# Side-chain replacements in an antibody Fv modeled against a viral tail protein

The target was a tail protein from a viral metagenome, possibly a single domain of it: MVDALLKPIQKARIHNIAVSSGADFLATDLSPSKPPTLFRVMISVDTATRFSAYLIFNGADVVISHFNQGIDLVANCLYIFDILVGSLDTINFIVDDDVTINDFTVQEITAGTQ

The starting binder was an antibody Fv: VH: QVQLQQSGADLVRPGASVKLSCTASGFDLTKKAIHWVKQRPEQGLEWIGRIRTKKGDIKYAPKFQDKATLTADTSSNTAYLQLSSLTSEDTAVYYCGRFRYESSWGQGTTLTVSS VL: DIVMTQSQKLMSTSVGDRVSITCKASQIVRFVLAWYQQKPGQSPKPLIYLTRFRFTGVPDRFTGSGSGTDFTLTINNVQSDDLADYFCLQSATEPRTFGAGTKLELK

The predicted pose of the binder on its target:
Amino acid sequence: MVDALLKPIQKARIHNIAVSSGADFLATDLSPSKPPTLFRVMISVDTATRFSAYLIFNGADVVISHFNQGIDLVANCLYIFDILVGSLDTINFIVDDDVTINDFTVQEITAGTQ
Amino acid sequence: QVQLQQSGADLVRPGASVKLSCTASGFDLTKKAIHWVKQRPEQGLEWIGRIRTKKGDIKYAPKFQDKATLTADTSSNTAYLQLSSLTSEDTAVYYCGRFRYESSWGQGTTLTVSS
Amino acid sequence: DIVMTQSQKLMSTSVGDRVSITCKASQIVRFVLAWYQQKPGQSPKPLIYLTRFRFTGVPDRFTGSGSGTDFTLTINNVQSDDLADYFCLQSATEPRTFGAGTKLELK
């Protein structure tokens, strides 16, 4: 209790995640290593399409969260999105259309301890 | 507005080759993958493969690796499925299509391989 | 290859009934599963993607559920226009594979 009050400021730790895609998903299913976890995603597509996170909870509950407020990404623009997640089983990423992905990276950002 | 118009029915002899066409309207073929599917009454639907022309990205199901060749002509916005060394097992309806969120399918092309 | 099994080839129903069509994968496909409707002489029509999300224009009476290997398409308040073949498609792993289909007919 007292120790938590004495360390209010911590450095973020950034973990680049090696991604490999399936047929429709842009990555493998990712588990947050230390919830709450910030996932930072960078993406560029060659054709306008909607970009979303696919979230799985409690082994079965599925939620799709649309990035960019559900508005299609502009073609050939680099976007950076952050999604903060609590406890969940996995997260993955999908685009609506079968377009070319110019760039796609995922980082896991967690609070560091000093 | 998105349409995939396929070539008409074809009757061919065993051992020949055939090239089936799929012309897109309402979207640019170079920006979306086109998938091909074979349908036979007793064997159902089988995914043949997909092509994305701009990146040279072509994938085949292993079963069709030596049977099918996917190509495209970007100037005519048309994708092609070529089938070689035809046998009676190649008698089927062949569909082209887009999958995912904006799924659309062509009307199908009936291929009959008969002596 | 992932085998998709629809154990019911034919199902008989009445207008207004609730029908559940099942599809089982030989390997885990997570939630990357779609359902299609096909009427005789027509190309397949998309119904459901990612296990449970309806394509645009698909009535609310069509619902999808399931996870991992076991998936269900439920049709509530069956209409005469719903009489067709229904099949699943997995897109988690290439080659993409289809179920053999379930024909829905009136009693």

Binder residues are marked HC (heavy chain) or LC (light chain) and numbered sequentially along each chain; residues with neither mark belong to the target. Every structure and binding effect described here was computed, not measured.

The site combined acidic loops, carrying D24, D29 and D96 to D98, with a largely hydrophobic strand surface formed by Y54, I56, V62, I64 and I94. Initially, HC K32, HC R52, HC R100, LC R30 and LC R96 paired with the aspartates, while LC F31, LC L50 and LC F53 lay against the strands. Each variant was built on, and compared with, the best design so far, called the incumbent.

## The acidic loops and their surroundings

The combination of HC K55R, HC Y101H and LC F31P was predicted to be affinity-neutral. HC R55 traded packing on T100 for a salt bridge with D98 and a hydrogen bond to the V99 backbone. HC H101 lost the tyrosine's hydrogen bond to target R50, and LC P31 kept I56 but gave up Y54, A60 and V62. Gains and losses may have cancelled, and the incumbent stayed.

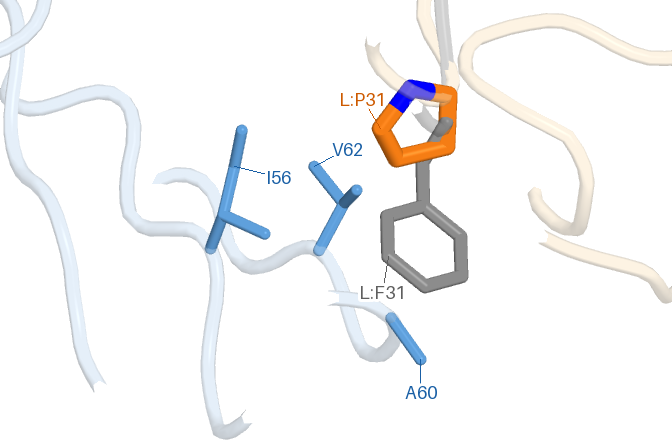
LC F31P near target I56, A60 and V62, with the old binder laid onto the new pose (old side chain gray, new orange, target residues blue). In every panel, a dashed line is a polar contact in that particular model; the discussion ignores those that don't recur across predictions.

According to the prediction, HC K32Q with HC R100Y made the binder worse at holding the target. HC K32 had formed a salt bridge with D97, and HC R100 another with D24. The variant could not be placed reliably, so its contacts are unknown, but losing positive charge opposite these aspartates was a plausible cause.

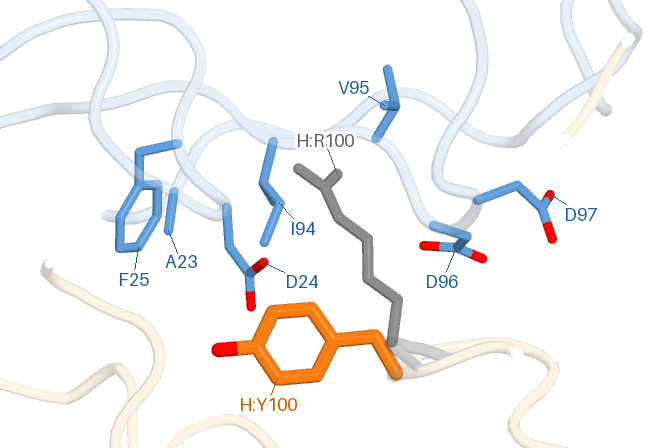
HC R100Y near target D24, V95 and D96, with the variant laid onto the earlier design's pose.

When HC K55H and HC R98D were modeled, the complex was destabilized. HC K55 had rested on T100, and HC R98 had only grazed D97. The new pose was uncertain, although an aspartate introduced near D97 would be expected to repel it.

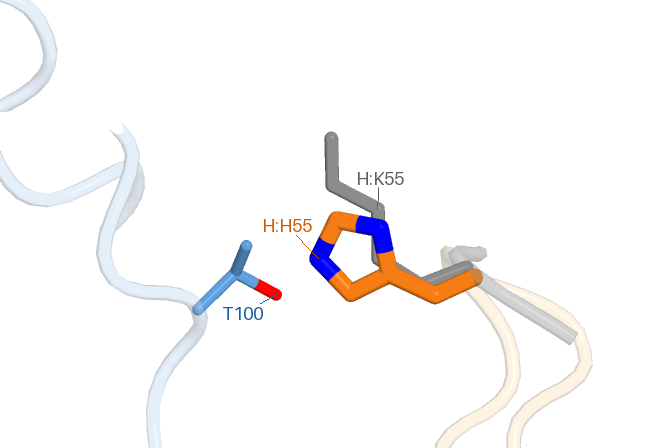
HC K55H beside target T100, with the variant laid onto the earlier design's pose.

With HC R52E and HC R100H, predicted binding deteriorated relative to the incumbent. The arginines had paired with D98 and D24, respectively, and had also hydrogen-bonded to the target backbone. Again no dependable pose emerged. Reversing one charge and largely removing the other probably suited this acidic surface poorly, and the starting design remained the incumbent.

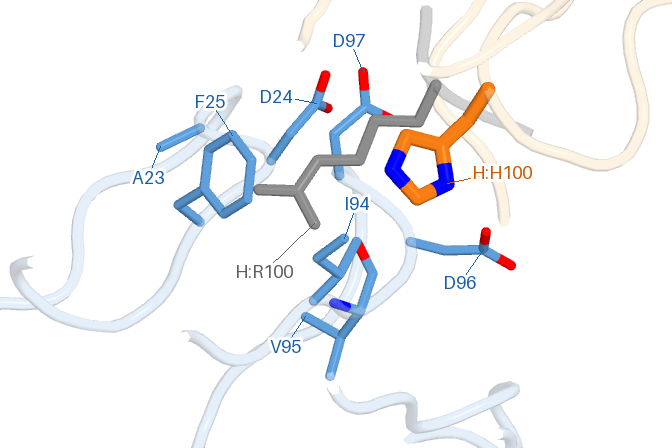
HC R100H near target D24, V95, D96 and D97.

## The surface around I94 and Y54

As for HC A33S with HC Y101F, computed binding improved. HC S33 still packed on D98 and hydrogen-bonded to it, in place of the alanine's backbone-to-backbone bond. HC F101 lost the bond to target R50 but added I94 to its packing on D96, as might suit a ring without a polar hydroxyl. The pose also shifted: HC R50 reached D98, HC R52 gained D46 and T47, and LC R96 left D24. Neither replacement could be credited alone, and both were carried forward.

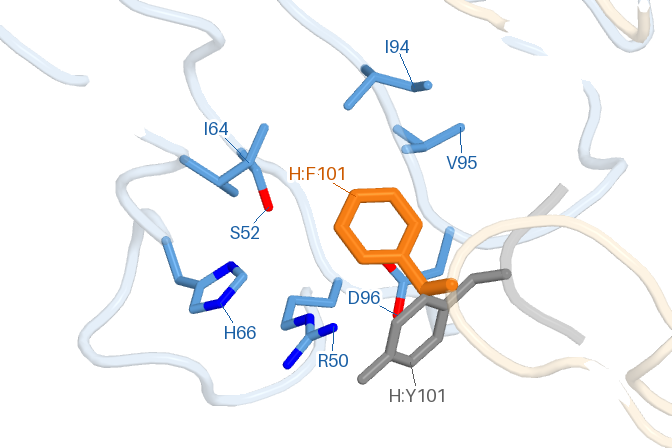
HC Y101F among target R50, I64, I94 and D96.

The pairing of LC R30S and LC V32W was predicted to be affinity-reducing. Where the valine had made no steady contact, LC W32 packed on G22, D24, Y54 and I94 and hydrogen-bonded to D24. However, LC S30 lost the salt bridge with D29, and LC L50 left I94. The added bulk apparently did not repay these losses.

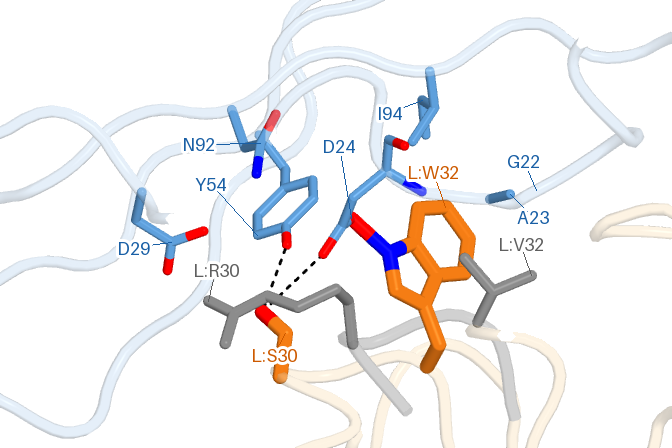
LC V32W and LC R30S near target G22, D24, D29, Y54 and I94.

In the model, HC F101I with LC A92V left the binder less able to hold the target. HC I101 merely brushed Y54 and D96, where the phenylalanine had packed on I94 and D96. LC V92, like the alanine, made only glancing contact around A23. Hydrophobicity alone may have been insufficient at HC 101, with a flat ring fitting better than a branched chain.

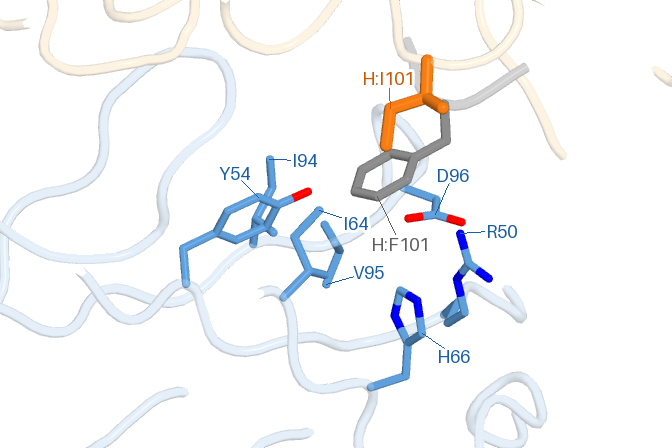
HC F101I near target Y54, I94 and D96.

Modeling LC F31Y together with LC A92Y gave a less stable complex. LC Y31 kept Y54 but exchanged I94 for F25 and I56, while LC Y92 also settled on F25. HC R100 gained contacts, but LC L50 lost I94 and HC R50 lost D98. Coverage of I94 may have mattered more than new packing on F25.

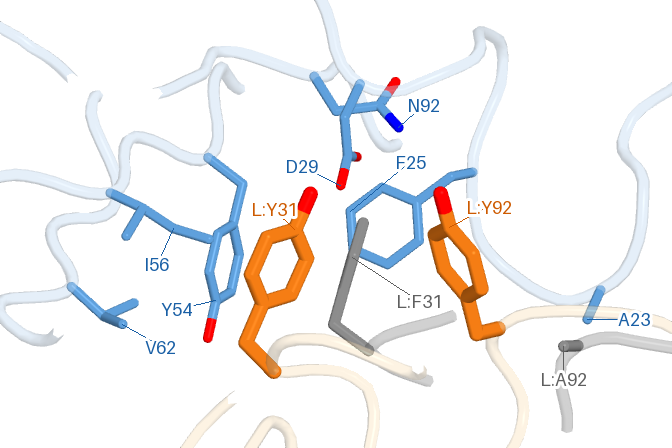
LC F31Y and LC A92Y near target A23, F25, Y54 and I56.

With HC K31D, LC V32I and LC F53S, predicted binding improved greatly. LC I32 reached G22, which the valine had not steadily contacted. Elsewhere, HC F101 gained G22, HC R100 packed on D96, and LC R30 packed on Y54. Yet HC D31 only skimmed T47, on which the lysine had packed, LC S53 gave up V62, V63 and I64, and LC L50 left I94. A better overall seating was possible, but the contacts did not explain so large a gain. All three replacements entered the incumbent.

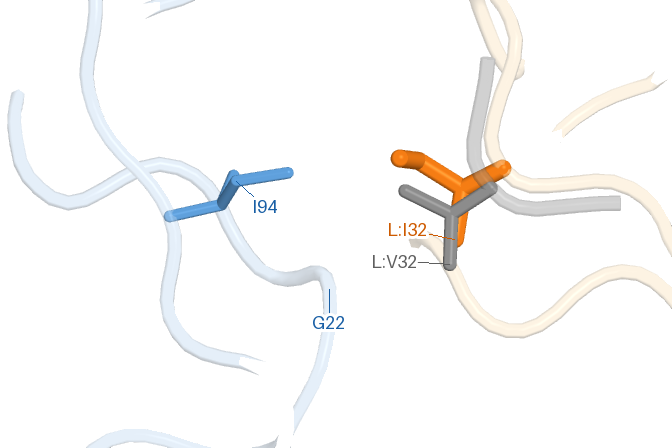
LC V32I near target G22 and I94, with the old binder laid onto the new pose.

## The region around D46 and D98

The set of HC R52E, LC F31H and LC L50D was predicted to be strongly affinity-reducing. HC R52 had paired with D46, packed on V99 and hydrogen-bonded to T100, whereas the glutamate made only slight contact with D98. LC H31 kept Y54 and I64 but lost V62 and I94, and LC D50 lost the leucine's hold on I64. The variant likely suffered both from acid facing acid and from polar groups facing hydrophobic strands.

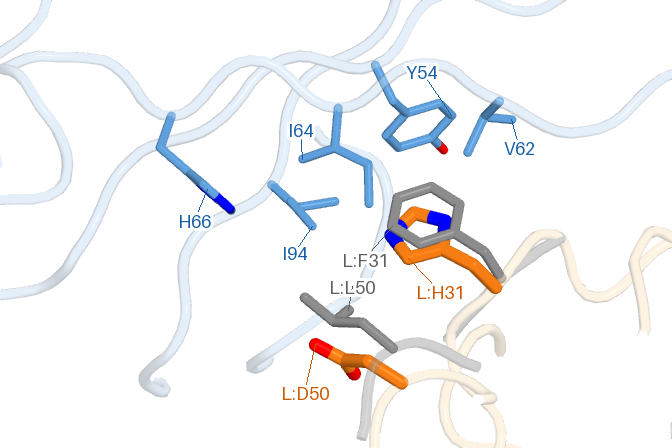
LC F31H and LC L50D near target Y54, V62, I64 and I94.

By prediction, HC H35R, HC F99N and LC E94D made the binder no better or worse at holding the target. HC R35 lost the histidine's hydrogen bond to D98, but HC N99 supplied one where the phenylalanine had only grazed S21. LC D94 kept the bond to S20, without the packing there or the like-charge approach to D98. One donor to D98 may have stood in for another, and the incumbent was retained.

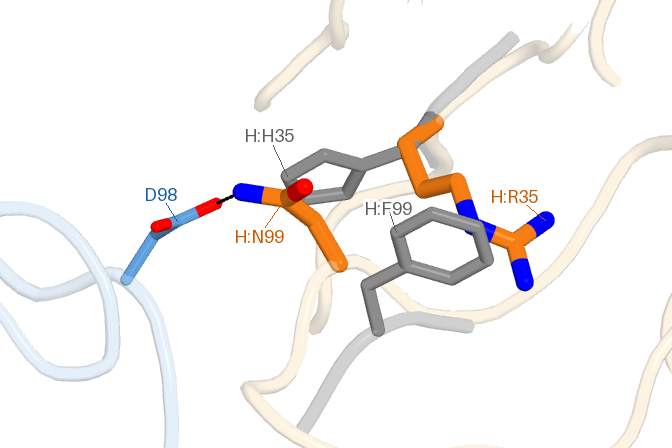
HC F99N and HC H35R beside target D98.

When HC R52Y and LC F31L were modeled, the complex was severely destabilized. The variant had no trustworthy pose. It lacked both the charge that had paired with D46 and the ring that had spanned Y54, V62, I64 and I94, and either loss could have been responsible.

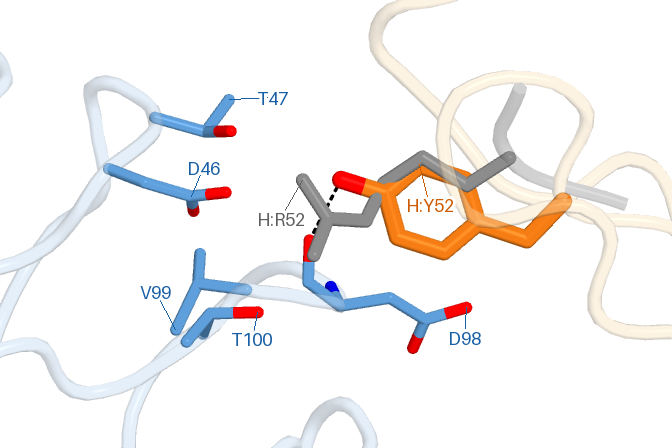
HC R52Y near target D46, D98, V99 and T100.

With HC R50L, HC K54R and LC R96V, computed binding deteriorated sharply. In the incumbent, HC R50 had bonded to S20 and packed on D98, HC K54 had bonded to the D46 backbone, and LC R96 had formed a salt bridge with D98. The new arrangement could not be established, but replacing the arginines around D98 with nonpolar residues probably left it poorly compensated.

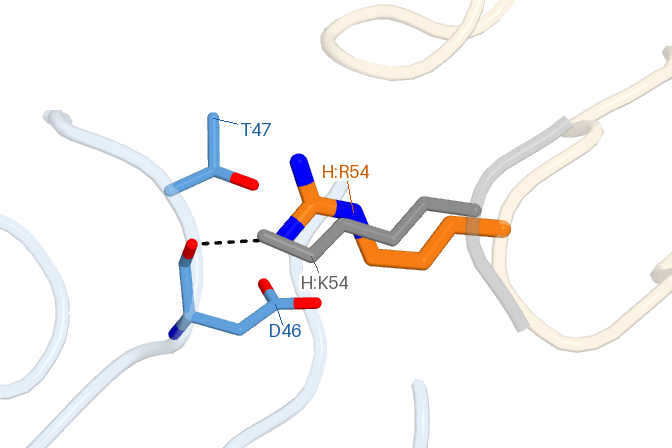
HC K54R near target D46 and T47.

## The flanks of D97 and I64

In the case of HC D31E, HC R98K and HC F99Y, predicted binding suffered. HC E31 stayed marginal at T47, and HC Y99 brushed D97 rather than S21. HC K98 kept the positive charge but lost the arginine's salt bridge with D97, suggesting that the reach and shape of the guanidinium group mattered.

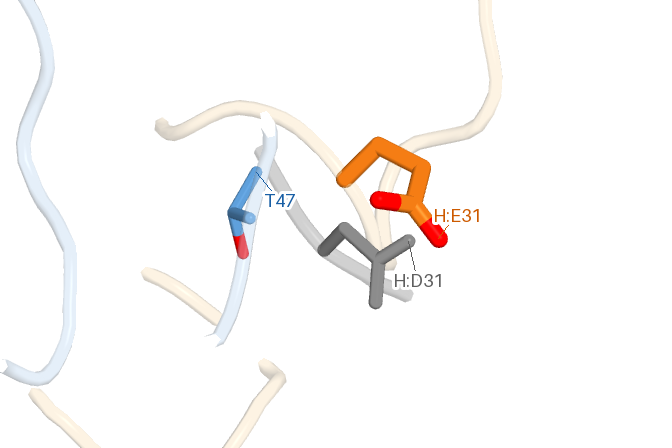
HC D31E beside target T47.

The combination of HC K54F and LC L50H was modeled as affinity-reducing. The new rings still packed on D46 and I64, respectively, but HC F54 could not reproduce the lysine's bond to the D46 backbone. HC H35 also lost D98, and HC F101 moved from G22 and I94 toward target R50. The cost may therefore have been partly indirect.

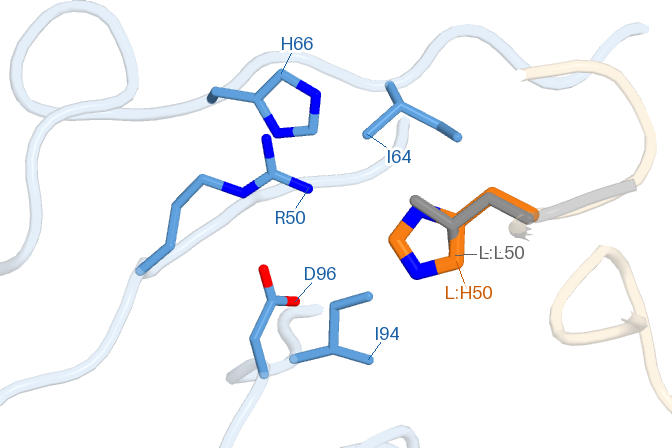
LC L50H near target I64, H66 and I94.

According to the prediction, HC K32R, HC F101Y and LC Y49G made the binder far worse at holding the target. HC R32 preserved the lysine's bonds to D97 and the A48 backbone and added packing on T47. HC Y101 left G22, I94 and D96 for target R50, so its hydroxyl may have drawn the ring away. The framework residue LC Y49 had scarcely touched target R50, but glycine there could have removed support for neighboring loops.

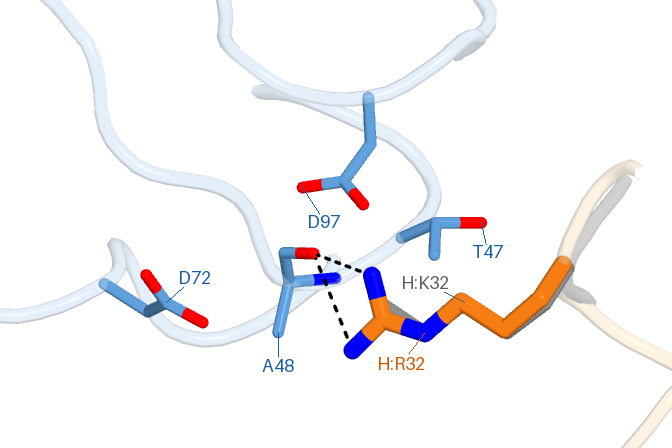
HC K32R near target T47, A48, D72 and D97.

## What the target asks of a binder

The best design carried HC K31D, HC A33S, HC Y101F, LC V32I and LC F53S. It was predicted to bind far better than the start, with a confidently modeled interface.

Its sequence was: VH: QVQLQQSGADLVRPGASVKLSCTASGFDLTDKSIHWVKQRPEQGLEWIGRIRTKKGDIKYAPKFQDKATLTADTSSNTAYLQLSSLTSEDTAVYYCGRFRFESSWGQGTTLTVSS VL: DIVMTQSQKLMSTSVGDRVSITCKASQIVRFILAWYQQKPGQSPKPLIYLTRSRFTGVPDRFTGSGSGTDFTLTINNVQSDDLADYFCLQSATEPRTFGAGTKLELK

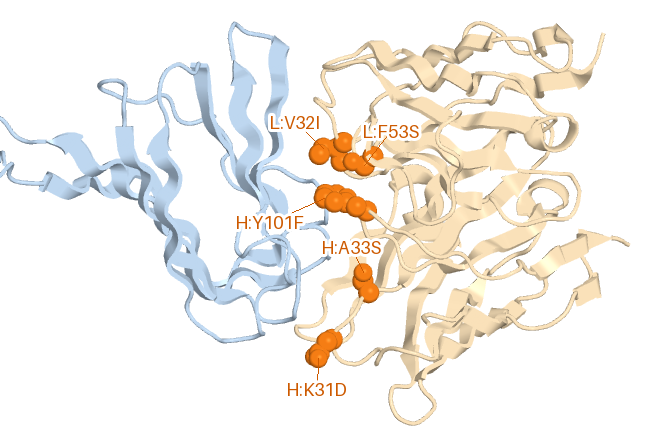
The whole final complex, with the target pale blue, the binder pale orange and the side chains that differ from the start as orange spheres.

Because replacements always came in groups, preferences at single positions remained inferences. The predictions favored basic side chains facing the aspartates: HC K32 and HC R98 at D97, HC R100 at D72, D96 and D97, HC R52 and HC K54 at D46, HC R50 and LC R96 at D98, and LC R30 at D24 and D29. They also favored hydrogen-bond donors around D98, such as HC S33 and HC H35.

Over the strands and nearby G22, they favored phenylalanine at HC 101 and LC 31, both covering I94, with moderate aliphatic residues at LC 32 and LC 50. A variant with proline at LC 31 was tolerated in the starting design, and a large residue at LC 53 appeared dispensable. The predictions disfavored removing or reversing the charges that met the aspartates, placing polar groups on the hydrophobic patch, and adding bulk at the expense of existing contacts with I94.